# Fitting a helical minibinder to the toxin YoeB

The binder covered a largely polar surface of the toxin YoeB from the Microgenomates group. This surface took in a helix lined with lysine and arginine, a histidine-proline-glycine patch, and a strand bearing both positive and negative charge that led into an isoleucine.

Target sequence: MEILPLSEKVKNKIEKQGLRRKFDKQTKLLINNLKHPGLNIELLEPREYGIYSFRIDIKHRALFVFRPDKQAVEILAITLHYR

Starting binder, 94 residues: MMSREEKIKKVKELLKEAIRLRKKFADEEVFKQYPSDSKVLKEWVAFVIDSGDDEALDYLLYFLQELLADEEDDKMDALDGLYEFLEKFVKENQ

In silico complex, binder last:
């Protein structure tokens, strides 16, 4: 699995929130195995939009979509996780 | 590759560290949402083991091994992930 180049907005959010190290750790998991338990991937509602999330840390999630070929993902946003 | 019995032995060893860290982080806001009594954590781990679900056992072992991280911040992340996993697994499989 590959990750498309990050948008400037996503890169800035990662840096401002101090998430670079944790984001890089989690994206290595994503590249190697989408089913890795540390990712806690969820399909978000509404499910028909095909927007997923993966865990970065306690508070943060990355929102992403699969590219049509399913060989890459596009990171859409970094967001807060509320329980 | 570890046998199921070897995985269970490792889980039981690392559970001691999870109990220690739960007490260490008891006052952190994120952990107030989880049970503080170590009896509950032990019961949830036993539930995973007794379920016979090998994938769940691998997930449990992953989170417990992450508690051995060098950084306290990573230990907190791993412990939160452990509780989130256990709480969800138990809720969905009772």
């Amino acid at each position: 699995m590959e990750i498309l180049p990050l948008s400037e907005k996503v890169k800035n959010k990662i840096e401002k929130q101090g998430l670079r190290r944790k984001f890089d750790k989690q994206t290595k998991l994503l590249i190697n195995n989408l089913k890795h338990p540390g990712l806690n991937i969820e399909l978000l509602e509404p499910r028909e939009y095909g927007i997923y999330s993966f865990r970065i840390d306690i508070k943060h999630r990355a929102l992403f979509v699969f590219r049509p070929d399913k060989q890459a993902v596009e990171i859409l946003a970094i967001t807060l996780h509320y329980r | 590759m570890m046998s199921r019995e070897e995985k269970i032995k490792k889980v039981k060893e690392l559970l001691k560290e999870a109990i220690r860290l739960r007490k260490k982080f008891a006052d952190e806001e994120v952990f107030k949402q989880y049970p503080s009594d170590s009896k509950v954590l032990k019961e949830w781990v036993a539930f995973v083991i007794d379920s016979g679900d090998d994938e769940a056992l691998d997930y449990l072992l992953y989170f417990l091994q992450e508690l051995l991280a060098d950084e306290e911040d990573d230990k907190m992340d791993a412990l939160d992930g452990l509780y989130e996993f256990l709480e969800k697994f138990v809720k969905e499989n009772q």

Every structure and every effect on binding described here was computed, not measured.

Binder helix 4 lay across target H36, P37 and G38. Helix 5 faced target R21 and K22 and the stretch from R55 to I58, while helix 2 reached target I58 and R83. Each mutant was made from the running best, initially the starting binder, and compared with it.

## Around the target's strand and C-terminus

The M76W mutant was predicted to bind more weakly and was set aside. Binder M76, on helix 5, had rested against target I58. A rigid indole may have fitted there less easily than a flexible methionine, but the mutant's placement was too uncertain for its contacts to be read.

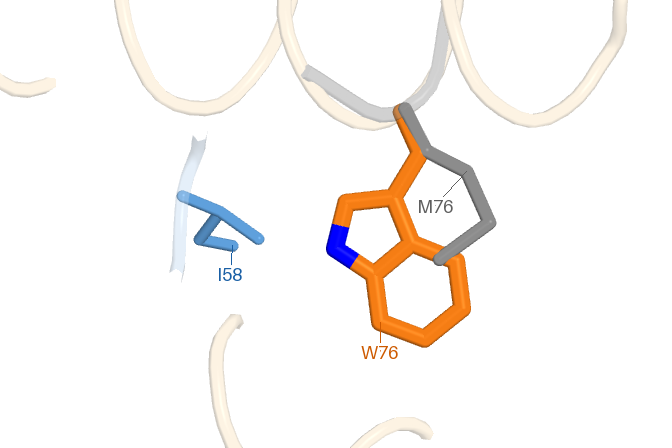
M76W is shown beside target I58, with the old side chain in gray, the new one in orange and the target's residues in blue. Here and below, any dashes link polar atoms that lie close in one sampled model; only those that persist from model to model count as bonds in the text.

Q33E left predicted binding about the same, so glutamine stayed. On binder helix 2, Q33 had lain against the target's terminal R83 and hydrogen-bonded to it. Glutamate might have been expected to pair with that arginine, but it only grazed it.

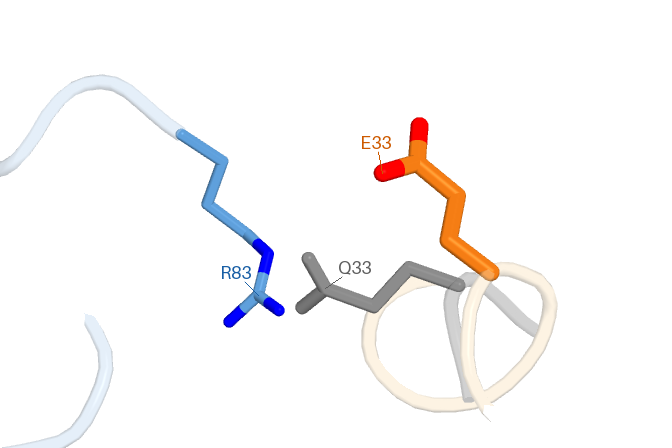
Q33E is shown with target R83.

With D77N, the design was predicted to bind more tightly, and it became the running best. On binder helix 5, D77 had formed a salt bridge with target K22 but also pressed against the like-charged target D57. Asparagine gave up the salt bridge while keeping the packing on D57 and a backbone hydrogen bond with target R55. It added hydrogen bonds to R55 and to the backbone of target I58. Elsewhere, binder Y59 gained contact with target H36, and binder F85 with target P37. An amide is neutral and can donate hydrogen bonds, so relief from repulsion and better bonding probably outweighed the lost ion pair.

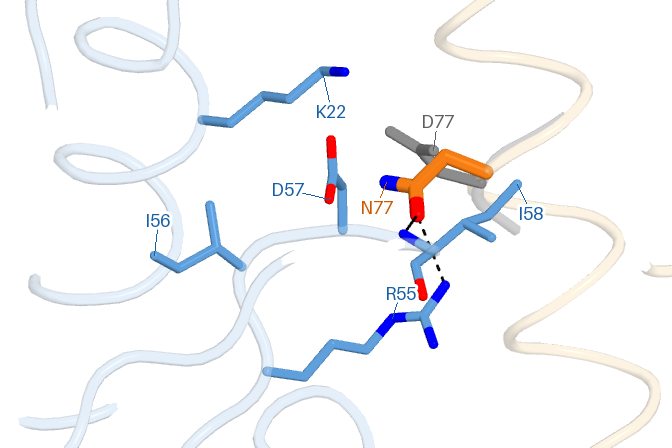
D77N is shown among target K22, R55, I56, D57 and I58.

## The charged rim and beyond

D74A made the design far less likely to bind, by the model, and was dropped. Binder D74, on helix 5, had formed a salt bridge with target R21, whereas alanine found no lasting partner. The contrast with position 77 suggested that an acid's value depended on its immediate neighbors, even on a surface rich in positive charge.

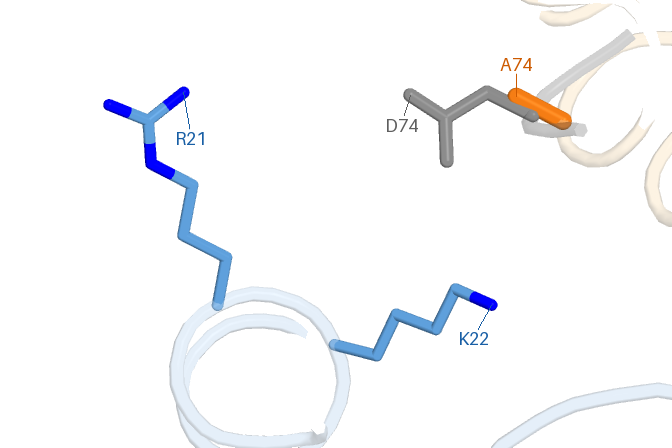
D74A is shown near target R21 and K22.

Tried on the binder carrying N77, Q33E was predicted to weaken binding and was not kept. Binder Q33 now only brushed target R83, and glutamate made no persistent contact at all. Nearby, binder V30 lost its packing against target I58, which may explain why a previously neutral mutation carried a cost in this background.

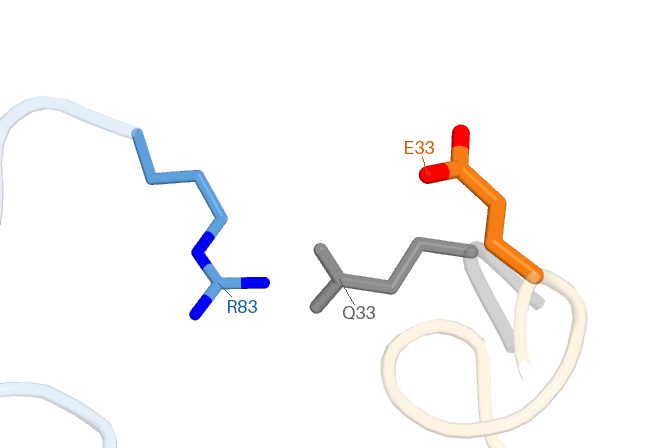
Q33E is shown alongside target R83.

K10E made no appreciable difference to predicted binding, and the running best stood. The position lay on binder helix 1, where neither lysine nor glutamate engaged the target, so the reversed charge presumably had little to act on.

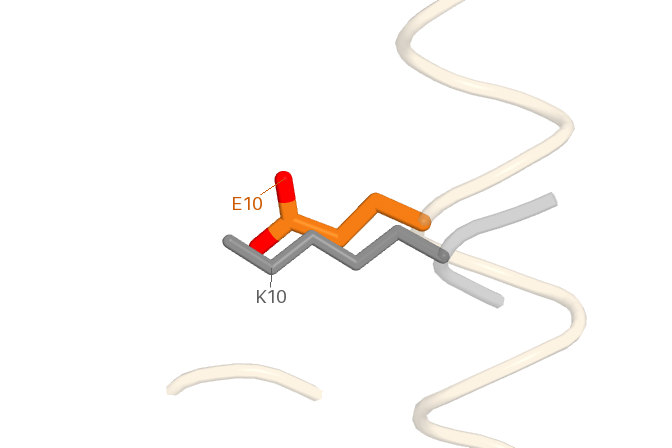
K10E is shown with no target residue close enough to draw.

## Helix 4 and the proline patch

The Y59W mutant was less likely to bind, by the model, so tyrosine was retained. Binder Y59 had spanned target H36 and P37, but tryptophan touched only the proline. The larger ring system apparently had the wrong shape to meet both.

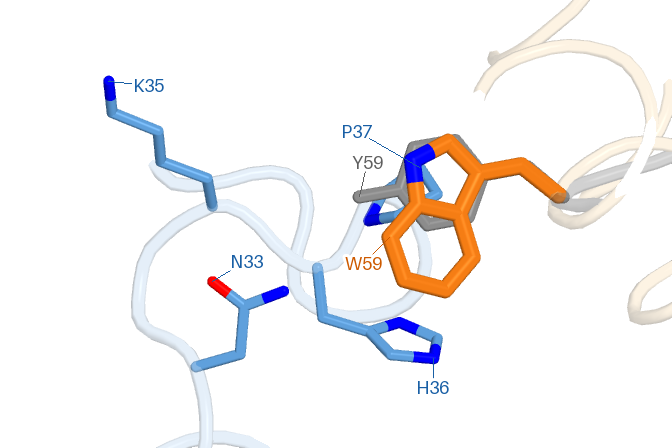
Y59W is shown with target N33, K35, H36 and P37.

Weaker binding was also predicted for F63L, which was discarded. Binder F63 had covered target P37 and G38, and leucine kept only P37. Glycine leaves its backbone open to a flat ring, and a branched side chain probably covered it less well. A salt bridge appeared between binder E84 and target R61 but evidently did not compensate.

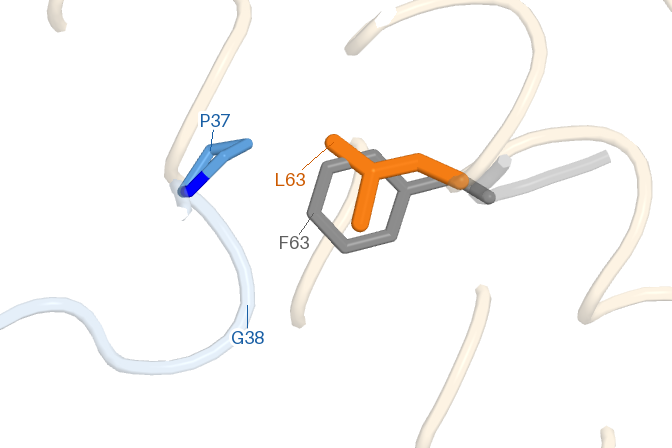
F63L is shown against target P37 and G38.

## The center of the interface

E84Q was predicted to strengthen binding greatly, and it joined D77N in the running best. On binder helix 5, E84 had made a hydrogen bond to target N40 and a salt bridge with target R55. Glutamine made only a hydrogen bond to R55, so the contacts alone did not explain the gain. One possibility was that binder D80 already balanced R55, and a neutral amide cost less to draw out of water than another carboxylate.

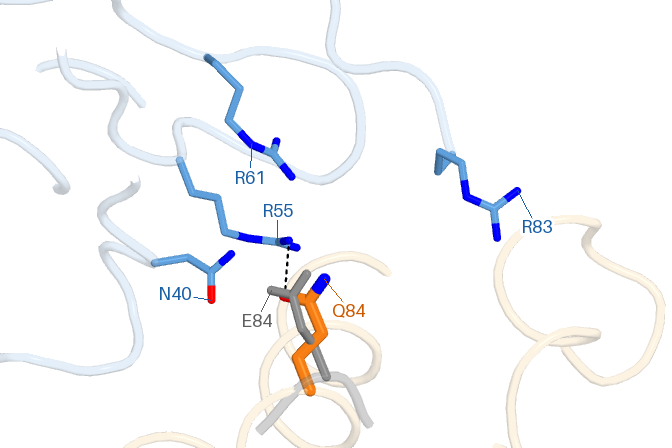
E84Q is shown among target N40, R55, R61 and R83.

The Y62A mutant was predicted to bind far more weakly and went no further. Binder Y62, on helix 4, had leaned on target H36, and alanine no longer reached the target. Repulsion between binder D73 and target D57 also disappeared, but losing the ring's packing seemed to matter much more.

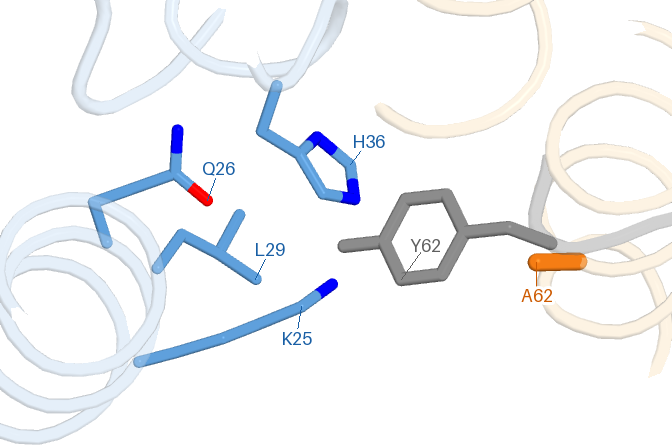
Y62A is shown with target K25, Q26, L29 and H36.

By the model, N77W left the design much less likely to bind, and asparagine stayed. Tryptophan lay against target R55, D57 and I58 but made none of the asparagine's hydrogen bonds. Its neighbors changed partners too: the salt bridge with target K22 passed from binder D73 to D74, and binder Q84 traded target R55 for N40. Bulk seemed a poor substitute for a small amide matched to the strand.

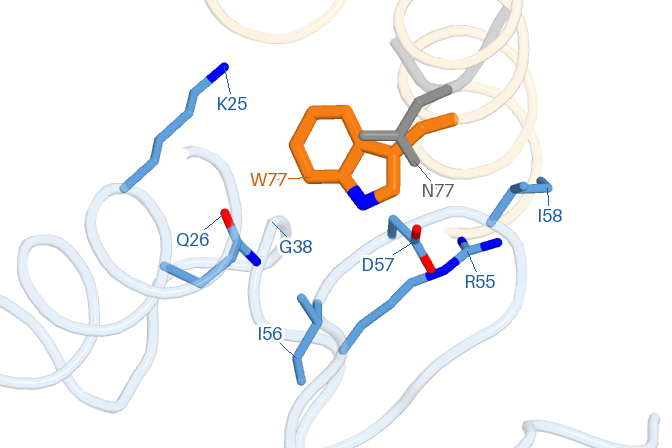
N77W is shown with nearby target residues, including R55, I56, D57 and I58.

## Helix 1 and the flanks of the site

On the binder carrying N77 and Q84, K10E again left predicted binding essentially unchanged and was not adopted. As before, neither side chain at this helix 1 position held any contact with the target.

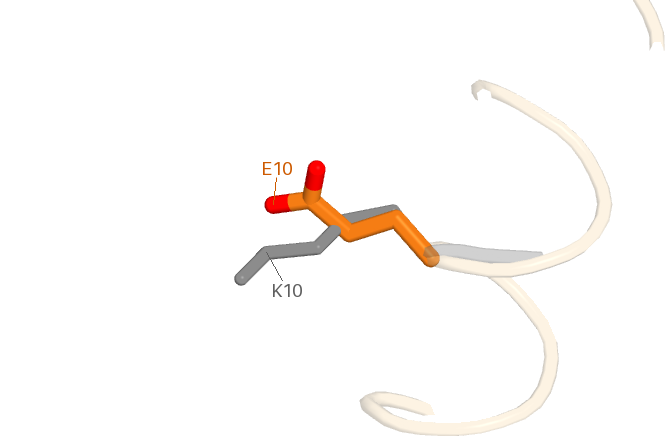
K10E is shown without target residues, since none lay near enough.

The E66D mutant was predicted to bind about as tightly as the running best, which kept its glutamate. From binder helix 4, either acid formed a salt bridge with target K25, and in the mutant binder Y62 also touched target L29. The flexible lysine could probably accommodate a partner shorter by one methylene.

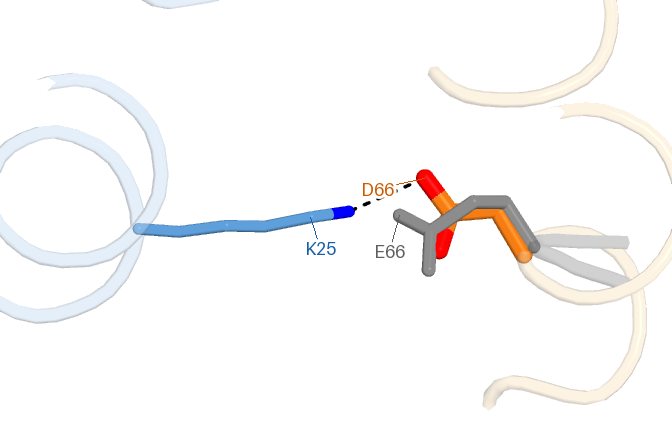
E66D is shown with target K25.

In this background, M76W was predicted to weaken binding sharply and was rejected. Binder M76 had packed against target I58, and tryptophan touched both I58 and target K59. The wider contact did not account for the loss, though both tests of this mutation were consistent with a site better suited to a slender, flexible side chain.

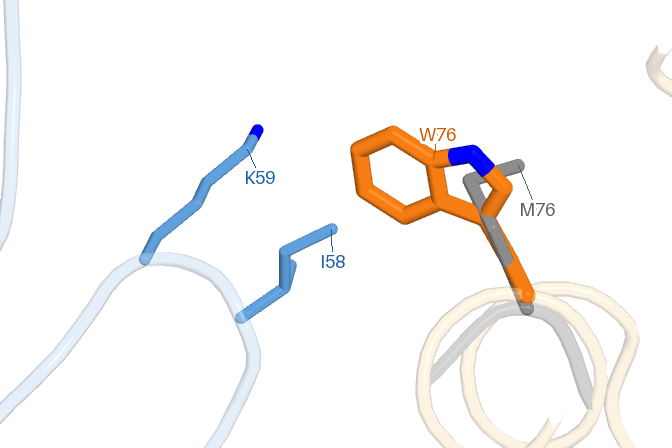
M76W is shown beside target I58 and K59.

## The loop leading into the proline patch

With Y59T, the design was predicted to bind much more weakly, so the running best was unchanged. By this stage, binder Y59 hydrogen-bonded to target N33 as well as covering H36 and P37. Threonine, probably too short to span them, kept only P37. Binder Y62 gained contact with target P37 and G38, while binder F85 lost its hold on P37.

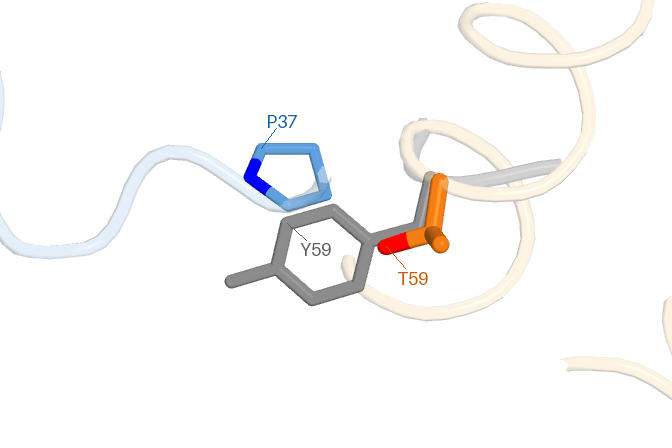
Y59T is shown with target P37, with the old binder laid onto the new pose.

Y59H likewise made the design far less likely to bind, by the model, and was not carried forward. Histidine kept target P37 but lost N33 and H36. Binder Y62 and F85 changed contacts as they had with threonine. Neither renewed packing of binder Q33 on target R83 nor relief of the repulsion between binder D73 and target D57 made up the difference. Aromatic character alone seemed insufficient, since tryptophan and histidine, like threonine, both missed target H36.

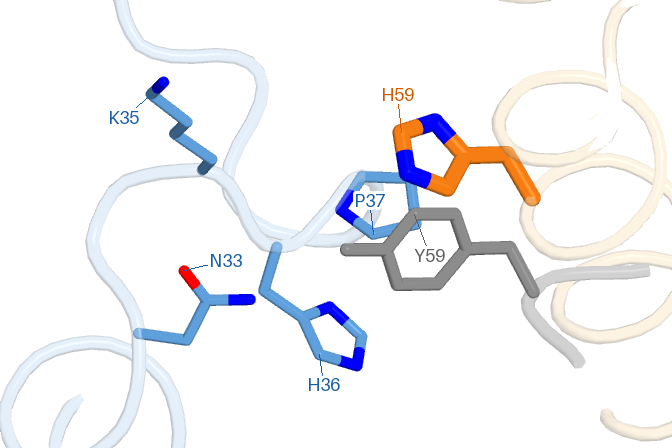
Y59H is shown with target N33, K35, H36 and P37.

## The interface as a whole

The best design carried D77N and E84Q. It was predicted to bind far more tightly than the starting binder, and its interface was modelled with confidence.

Final sequence: MMSREEKIKKVKELLKEAIRLRKKFADEEVFKQYPSDSKVLKEWVAFVIDSGDDEALDYLLYFLQELLADEEDDKMNALDGLYQFLEKFVKENQ

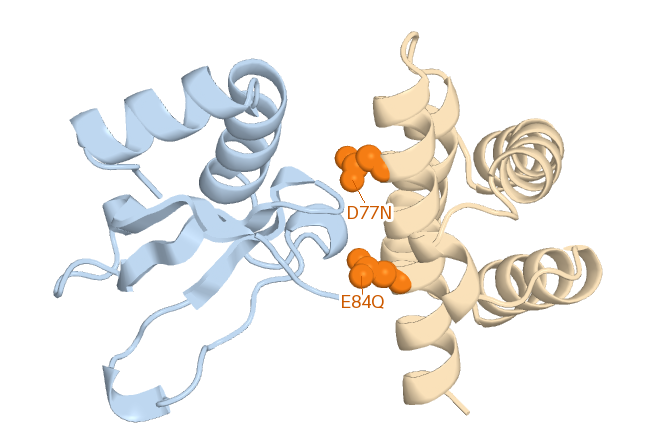
The whole final complex is shown with the target in pale blue, the binder in pale orange and the side chains that differ from the start as orange spheres.

The predictions favored a binder with aromatic rings over the target's H36, P37 and G38: tyrosine at binder positions 59 and 62, and phenylalanine at 63. Along target R55 to I58, they favored neutral amides at binder positions 77 and 84, with a flexible methionine at 76. Acids suited the target's basic helix, with binder D74 facing target R21 and either acid at binder position 66 facing target K25. Binder V30, D73, D80 and F85 also made contacts, but their preferences went untested.

The changes to avoid, by the model, were tryptophan at binder positions 59, 76 or 77, smaller side chains in place of those three aromatic residues, loss of the acid at 74, and glutamate at 33 once N77 was present. Despite the target's many positive charges, the predictions also argued against returning the acids to binder positions 77 and 84.